# Minibinder replacements against a Roseivirga LytTR-type domain

The site on this HTH LytTR-type domain-containing protein from Roseivirga is largely polar, with arginines and lysines set among serines, a histidine and a few acids. Such groups are comfortable in water, so a binder has to make up for the solvation it takes away.

Target sequence: MRKENNILIPTTKGVQLEKIKNILCVCAEGSYSELILTSGAKHMISKNLSNLTSLLPDQTFFRIHSSVIINISHIVEIIENEVVMTNDFHFPIAQRRKKEFLEFLKRNSLAL

Starting minibinder, 80 residues: NEYEEEIENSEEANKLYDKFGDFAQSNKGKSDDEIDKILDKMFDGDEKYKKLFRDAFKYAKKQGMEDADKAFGKIYKAAQ

Modelled complex:
């Protein structure tokens, strides 16, 4: 079964095509969700985080916070109870999510 | 011990935190009356969760909190 490589983002002028691998994270912003790319570009999406979680690849995207979905492909490191992303974003890991998050990482990463 | 039990319960509670996050995101700026109608549909027959979400939403609004997890956690833990 082949994974989708692109996401179609509606814009005022039409549709923008972005590679899913370039999505850094998705953050809740009021009624909208903000899709943040590794380039620093941002797109406002009129879907909530649960909708986006169901649409995004479930092997690489994890809801680390009730307001944040991260792409684990762009984690630089995990220090104590924080995730550091390639754009220097820091997301704390709530103790209640830590077991599920680490299991997700192990399931979807090559451990050496 | 209380720490280990709290962690196990927190995994089951993650769905409530996420459900509140979705609720807060979708309904930002709505009036108390609009919120009550939505919660009635969302938690038909479950007055405990309806009250929990209402209290957490009002708390977050009054405190100006942007972090839904922190706002919900404050109210949820107090209700335990």

All structures here, and all verdicts on whether binding strengthens, weakens or stays level, come from computation rather than measurement. Each mutant is made from the best design so far and compared with it, and replacements always refer to the binder.

1. D69Q. In helix 4, D69 rests against target H65 and S66, hydrogen-bonds to S66 and forms salt bridges with R96 and R97. The replacement is flagged as a possible affinity loss. The mutant has no reliable pose, but glutamine is longer and neutral, so it probably serves this basic patch less well.

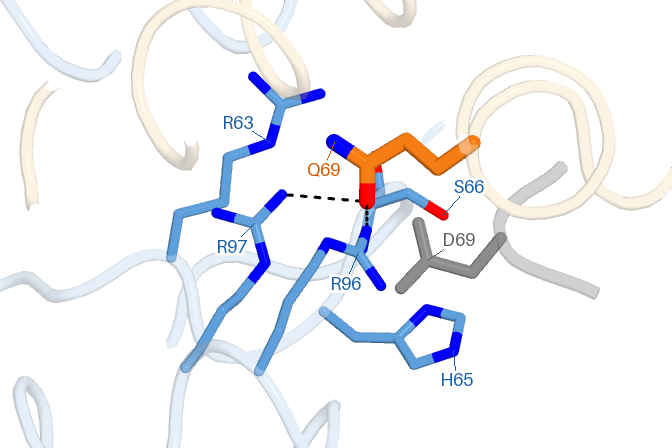
D69Q near target R63, H65, S66, R96 and R97, with the old side chain gray, the new one orange and target residues blue. The close-ups each come from a single predicted structure, whose polar contacts are dashed; the text counts only contacts that most of the models share.

2. S10W+D69Y. S10 in helix 1 lies against target R96, and D69 bridges R96 and R97. Predicted binding deteriorates versus the best design so far. Neither aromatic ring can be placed with confidence. Added bulk or lost charge could be responsible, and the pair does not separate them.

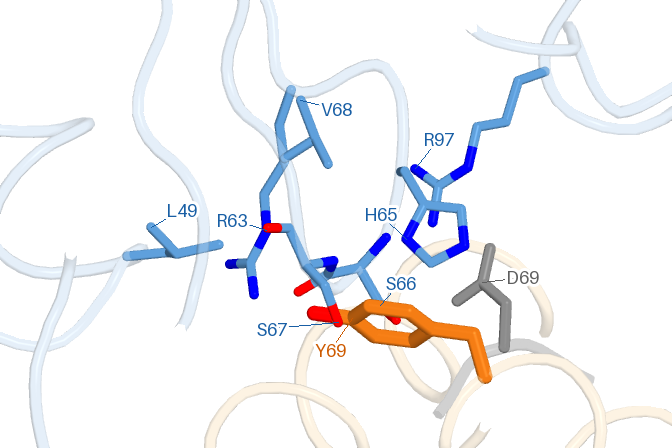
D69Y overlaid on the earlier pose, near target H65, S66 and R97.

3. E11F. E11 in helix 1 only grazes target E100. With this replacement, modelled affinity falls. No dependable pose emerges, and so faint an original contact explains little, though a hydrophobic ring may be ill suited to this charged edge of the site.

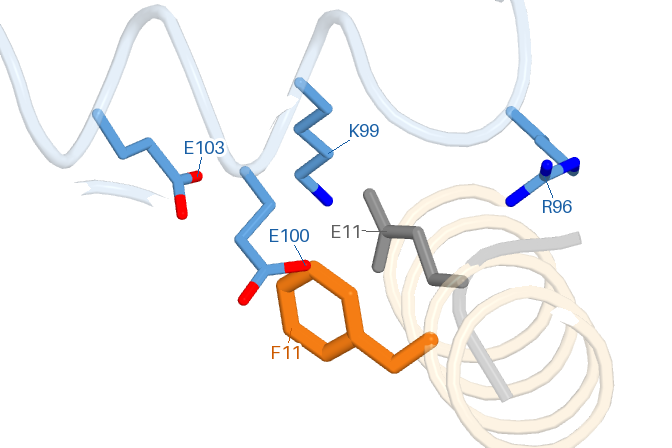
E11F overlaid on the earlier pose, near target R96, K99, E100 and E103.

4. N14D+D69N. N14 in helix 1 hydrogen-bonds to target E100 and to R96, including its backbone, while D69 pairs with R96 and R97. The prediction points to weaker binding, with an uncertain pose. Aspartate at 14 would lose the amide donor and face an acid, and asparagine at 69 cannot form salt bridges. Either may matter.

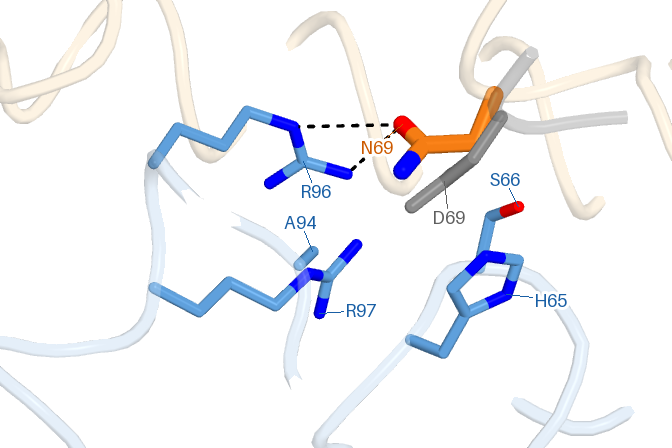
D69N near target H65, S66, R96 and R97.

5. Y3R. Y3, near the start of helix 1, has no lasting contact with the target. Computed binding holds about steady, and the replacement is not kept. The arginine comes close to target K99, a like charge, but both side chains are flexible and can presumably avoid each other.

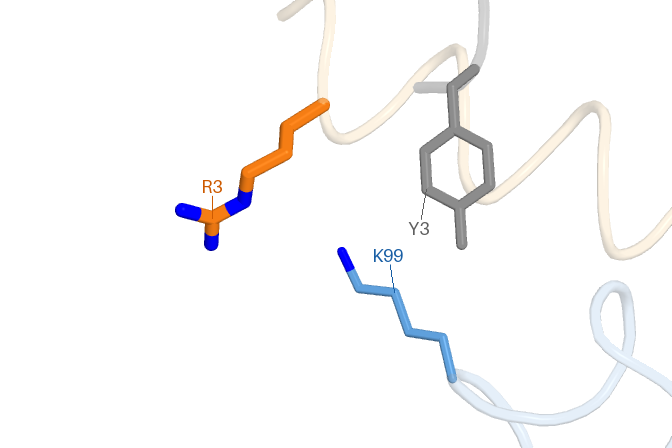
Y3R near target K99, with the old binder overlaid on the new pose.

6. D18E+G21P. Both sit in helix 1, where D18 forms salt bridges with target R63 and R97, and G21 brushes R63 and S66. The mutant's expected affinity drops, and its placement is unresolved. Glutamate keeps the charge but changes its reach, and proline tends to distort a helix. Neither can be singled out.

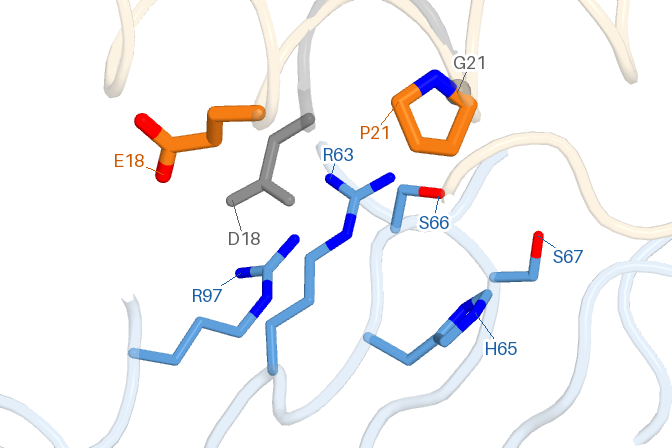
D18E+G21P overlaid on the earlier pose, near target R63, S66 and R97.

7. D22Y. D22 in helix 1 hydrogen-bonds to target S50 and pairs with R63. The replacement is flagged for a possible loss of affinity. There is no trustworthy pose to inspect, but tyrosine cannot reproduce the salt bridge and may be too large to sit beside S50.

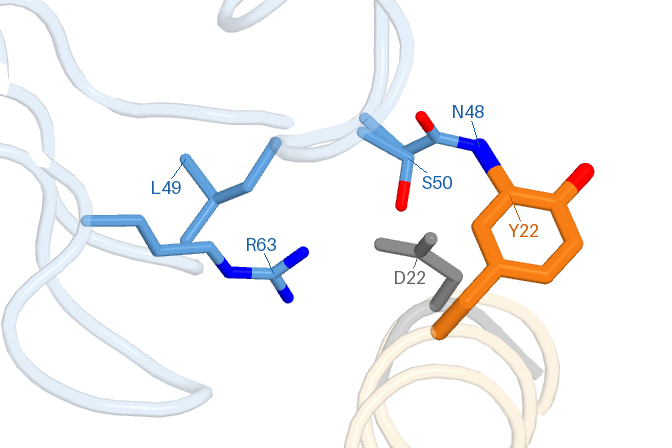
D22Y near target N48, L49, S50 and R63.

8. D69Y. This time the aspartate that meets target H65, S66, R96 and R97 is the only residue changed. Modelled binding worsens, and the ring finds no settled position. Losing a compact acid is the likely cause. This replacement could account for the loss in mutant 2, which leaves the effect of S10W unknown.

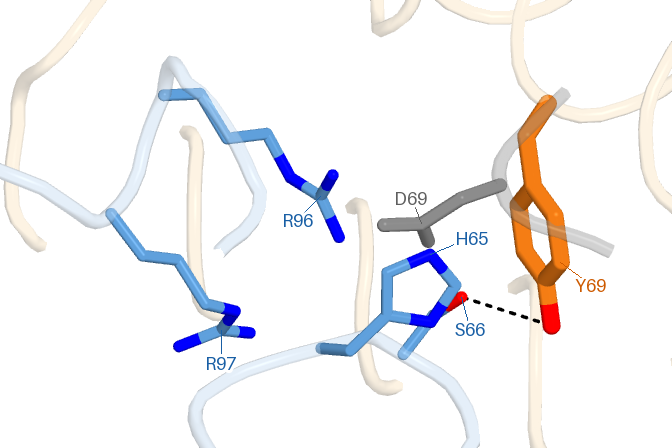
D69Y near target H65, S66, R96 and R97.

9. G21R. G21 lies between the helix 1 acids D18 and D22, in faint contact with target R63 and S66. Predicted affinity falls, and the pose is uncertain. Glycine may leave room for the helix to approach closely, whereas arginine would add both bulk and positive charge beside target R63.

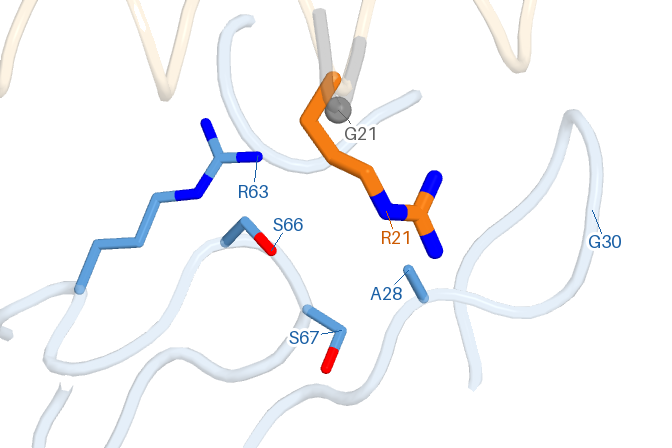
G21R near target A28, G30, R63, S66 and S67.

10. A68S+D69G. A68 in helix 4 just reaches target S66, next to the hydrogen bonds and salt bridges of D69. The computation suggests an affinity loss and yields no firm pose. Glycine removes the carboxylate and may loosen the helix, which fits the other mutants at 69, though A68S could also contribute.

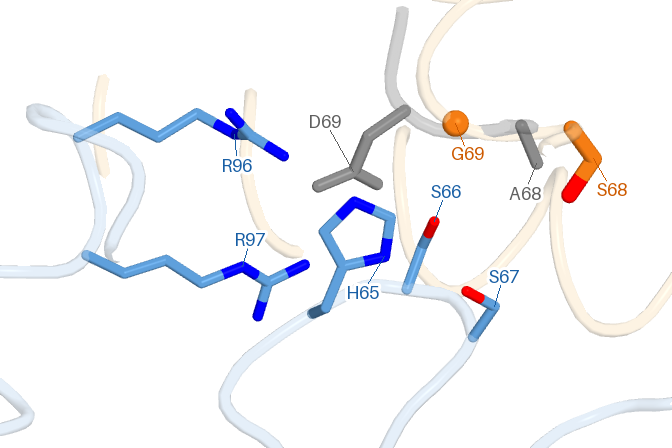
A68S+D69G near target H65, S66, R96 and R97.

11. Q25T. Q25 in helix 1 packs against target A28, S31 and N48, and hydrogen-bonds to S33 and the Y32 backbone. Predicted binding stays about level, and Q25 is retained. Threonine keeps only the A28 contact. Binder D69 gains a contact with target A94 but loses its R96 salt bridge, and binder N14 loses its bond to the R96 backbone. The contacts do not explain why this costs so little.

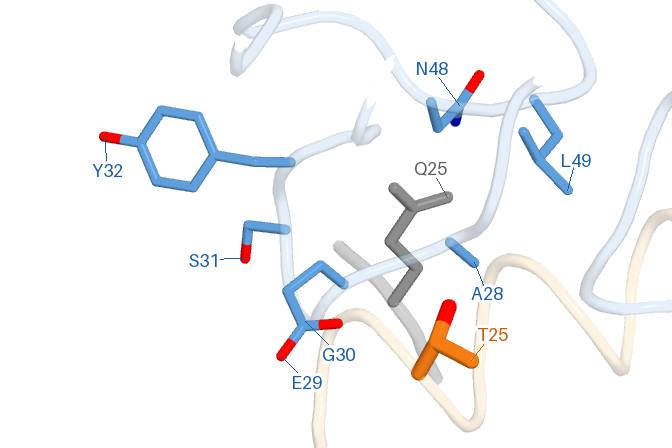
Q25T near target A28, S31, Y32 and N48.

12. S10E. The small S10 side chain in helix 1 sits against target R96. Modelled affinity rises, and this mutant becomes the best design so far. The glutamate makes only marginal contact with R96 and no salt bridge, so the gain may reflect longer-range attraction to the basic surface, or glutamate's greater preference for helices.

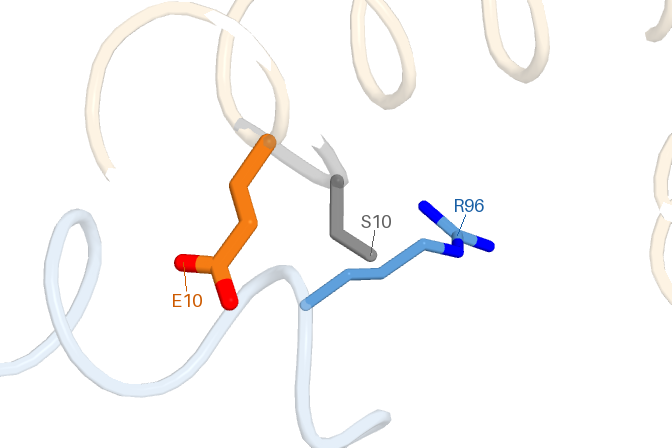
S10E beside target R96.

13. D69N. In the design carrying S10E, D69 contacts target H65, hydrogen-bonds to S66 and pairs with R96. The replacement is flagged as a possible affinity loss, and no convincing pose is found. Asparagine nearly matches aspartate in size and shape, which makes this the clearest hint that the charge matters here.

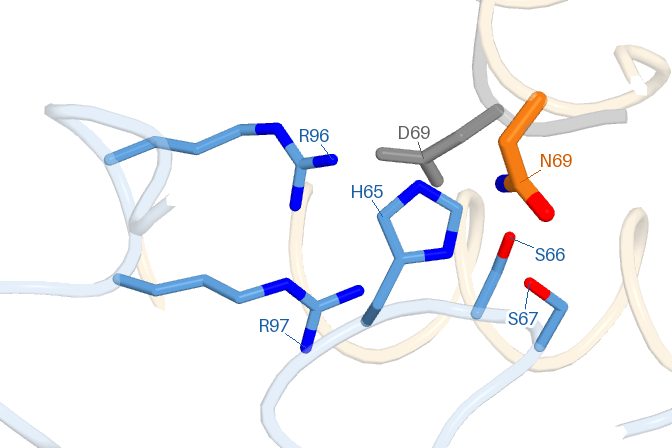
D69N overlaid on the earlier pose, near target H65, S66, R96 and R97.

14. I7F+D67A. I7 in helix 1 now grazes target K99, and D67, in the loop before helix 4, lightly contacts H65. Computed binding declines, leaving the pose in doubt. Such marginal contacts do not account for the result, and either the larger ring or the missing acid could be involved.

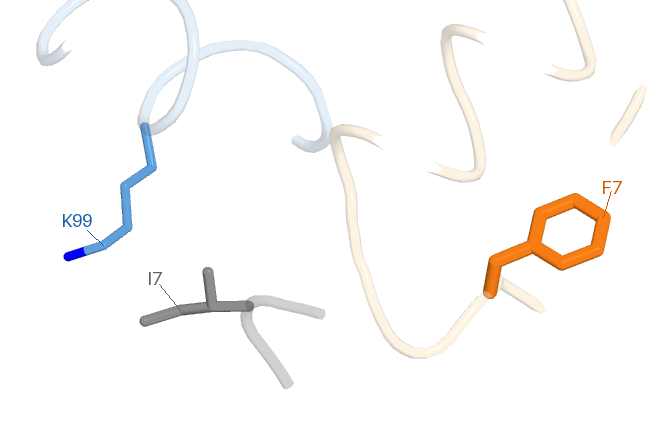
I7F overlaid on the earlier pose, near target K99.

15. Q25E+K28E. Q25 now hydrogen-bonds to target S33 and the backbones of Y32 and L49, while K28, in the loop after helix 1, skims target G30. Expected affinity falls sharply, with no secure pose. Since threonine is tolerated at 25, lost hydrogen bonds alone are a weak explanation. Burying a charge there, or adding acids near target E29, may be the trouble.

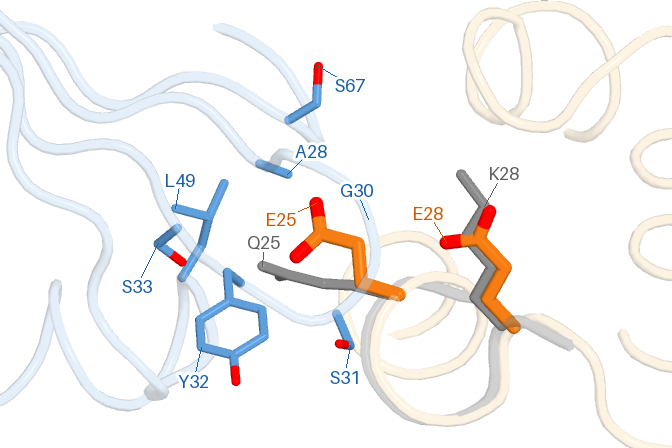
Q25E+K28E overlaid on the earlier pose, near target G30, Y32, S33 and L49.

16. D18Q. D18 packs against target R63 and forms salt bridges with both R63 and R97. The prediction is a large affinity loss, and the mutant cannot be placed reliably. A longer, neutral amide probably fails to hold the two arginines. As a lone replacement, it ties the loss directly to position 18.

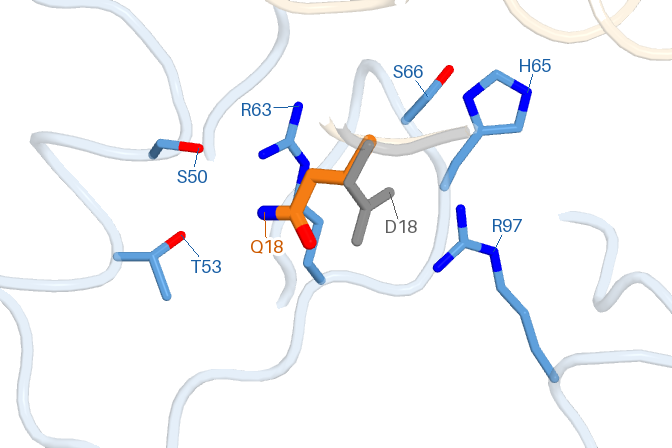
D18Q overlaid on the earlier pose, near target R63 and R97.

17. S26N+D46K. S26, toward the end of helix 1, barely reaches target N48, and the loop residue D46 has no stable target contact. Predicted binding improves greatly, and both replacements are carried forward. N26 hydrogen-bonds to target N48, binder Q25 gains a bond to the target G30 backbone, and K46 makes no steady contact. The longer reach of asparagine is a plausible cause, but an indirect effect of D46K cannot be excluded.

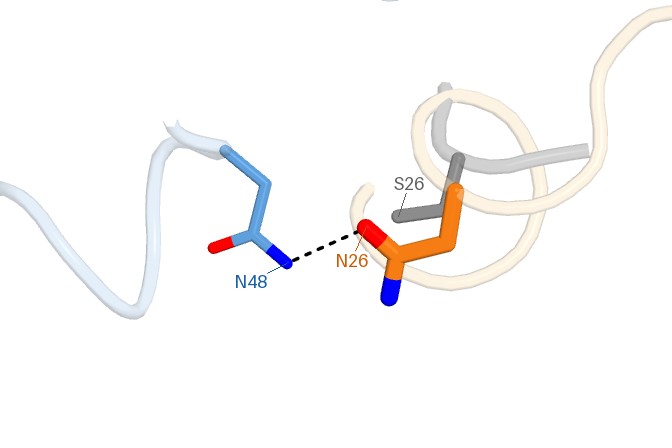
S26N beside target N48.

18. K28L. In the design carrying S10E+S26N+D46K, the loop residue K28 lies against target G30. Modelled affinity increases, and the replacement is kept. Leucine packs on the same glycine, so no new partner explains the gain. A nonpolar side chain may cover this exposed backbone with a smaller desolvation cost than lysine pays.

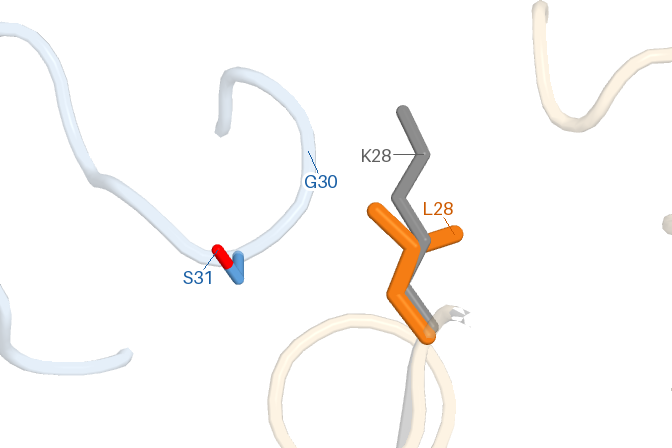
K28L near target G30 and S31.

19. Y17W+Q25L. Y17 in helix 1 lies against target R96, and Q25 hydrogen-bonds to S33 and the backbones of G30, Y32 and L49. The pair is flagged for a large predicted affinity loss and has no credible pose. Leucine could bury polar groups without satisfying them, unlike the smaller, polar threonine, and tryptophan could crowd R96. Their effects are not separated.

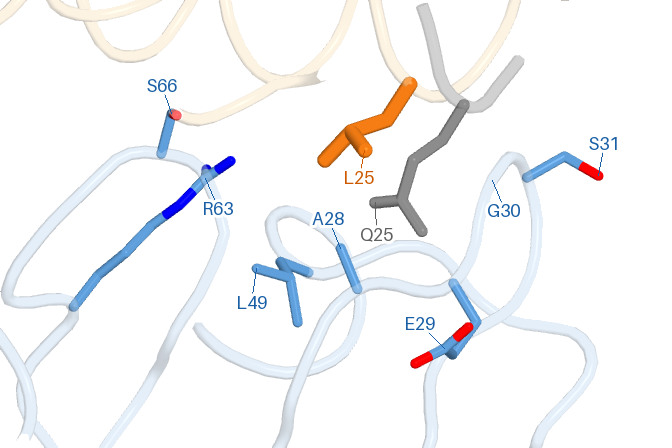
Q25L overlaid on the earlier pose, near target A28, G30, S31 and L49.

The best design overall is mutant 18, which carries S10E+S26N+K28L+D46K. Its interface is modelled with confidence, and it is predicted to bind far better than the starting design.

Final sequence: NEYEEEIENEEEANKLYDKFGDFAQNNLGKSDDEIDKILDKMFDGKEKYKKLFRDAFKYAKKQGMEDADKAFGKIYKAAQ

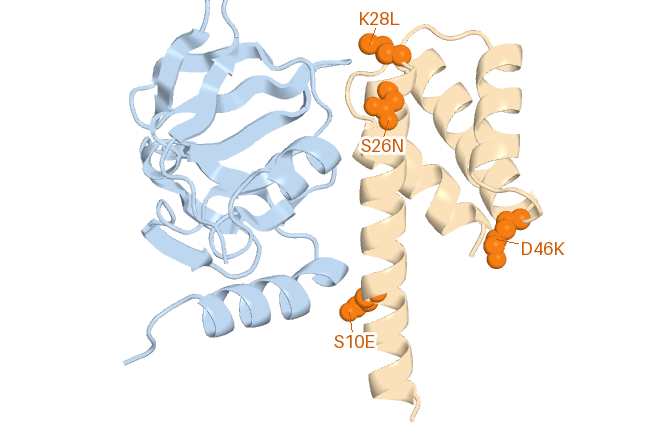
The final complex, with the target pale blue, the binder pale orange and side chains that differ from the start as orange spheres.

The predictions favor a binder that presents short acids to the target's basic patch, mostly from helix 1. Binder D18 pairs with target R63 and R97, and D22 with R63 beside S50. From helix 4, D69 meets target H65 and S66, and aspartate is preferred to every alternative tried, although its salt bridges are absent from the final model. Around target R96, the favored arrangement has glutamate at binder position 10, an amide at 14 that also bonds to target E100, and tyrosine at 17, though 14 and 17 are never varied alone.

Toward the end of helix 1, the models favor neutral polar side chains followed by a nonpolar one. Binder Q25 bonds to target S33 and nearby backbone, with threonine about as good. N26, whose benefit is seen only together with D46K, bonds to target N48, and L28 covers target G30.

The predictions argue against neutral replacements at binder positions 18, 22 and 69, arginine in place of G21, and phenylalanine at 11. Proline at 21, glutamate at 25 or 28, and leucine at 25 also warrant caution, although each is tested only as part of a pair.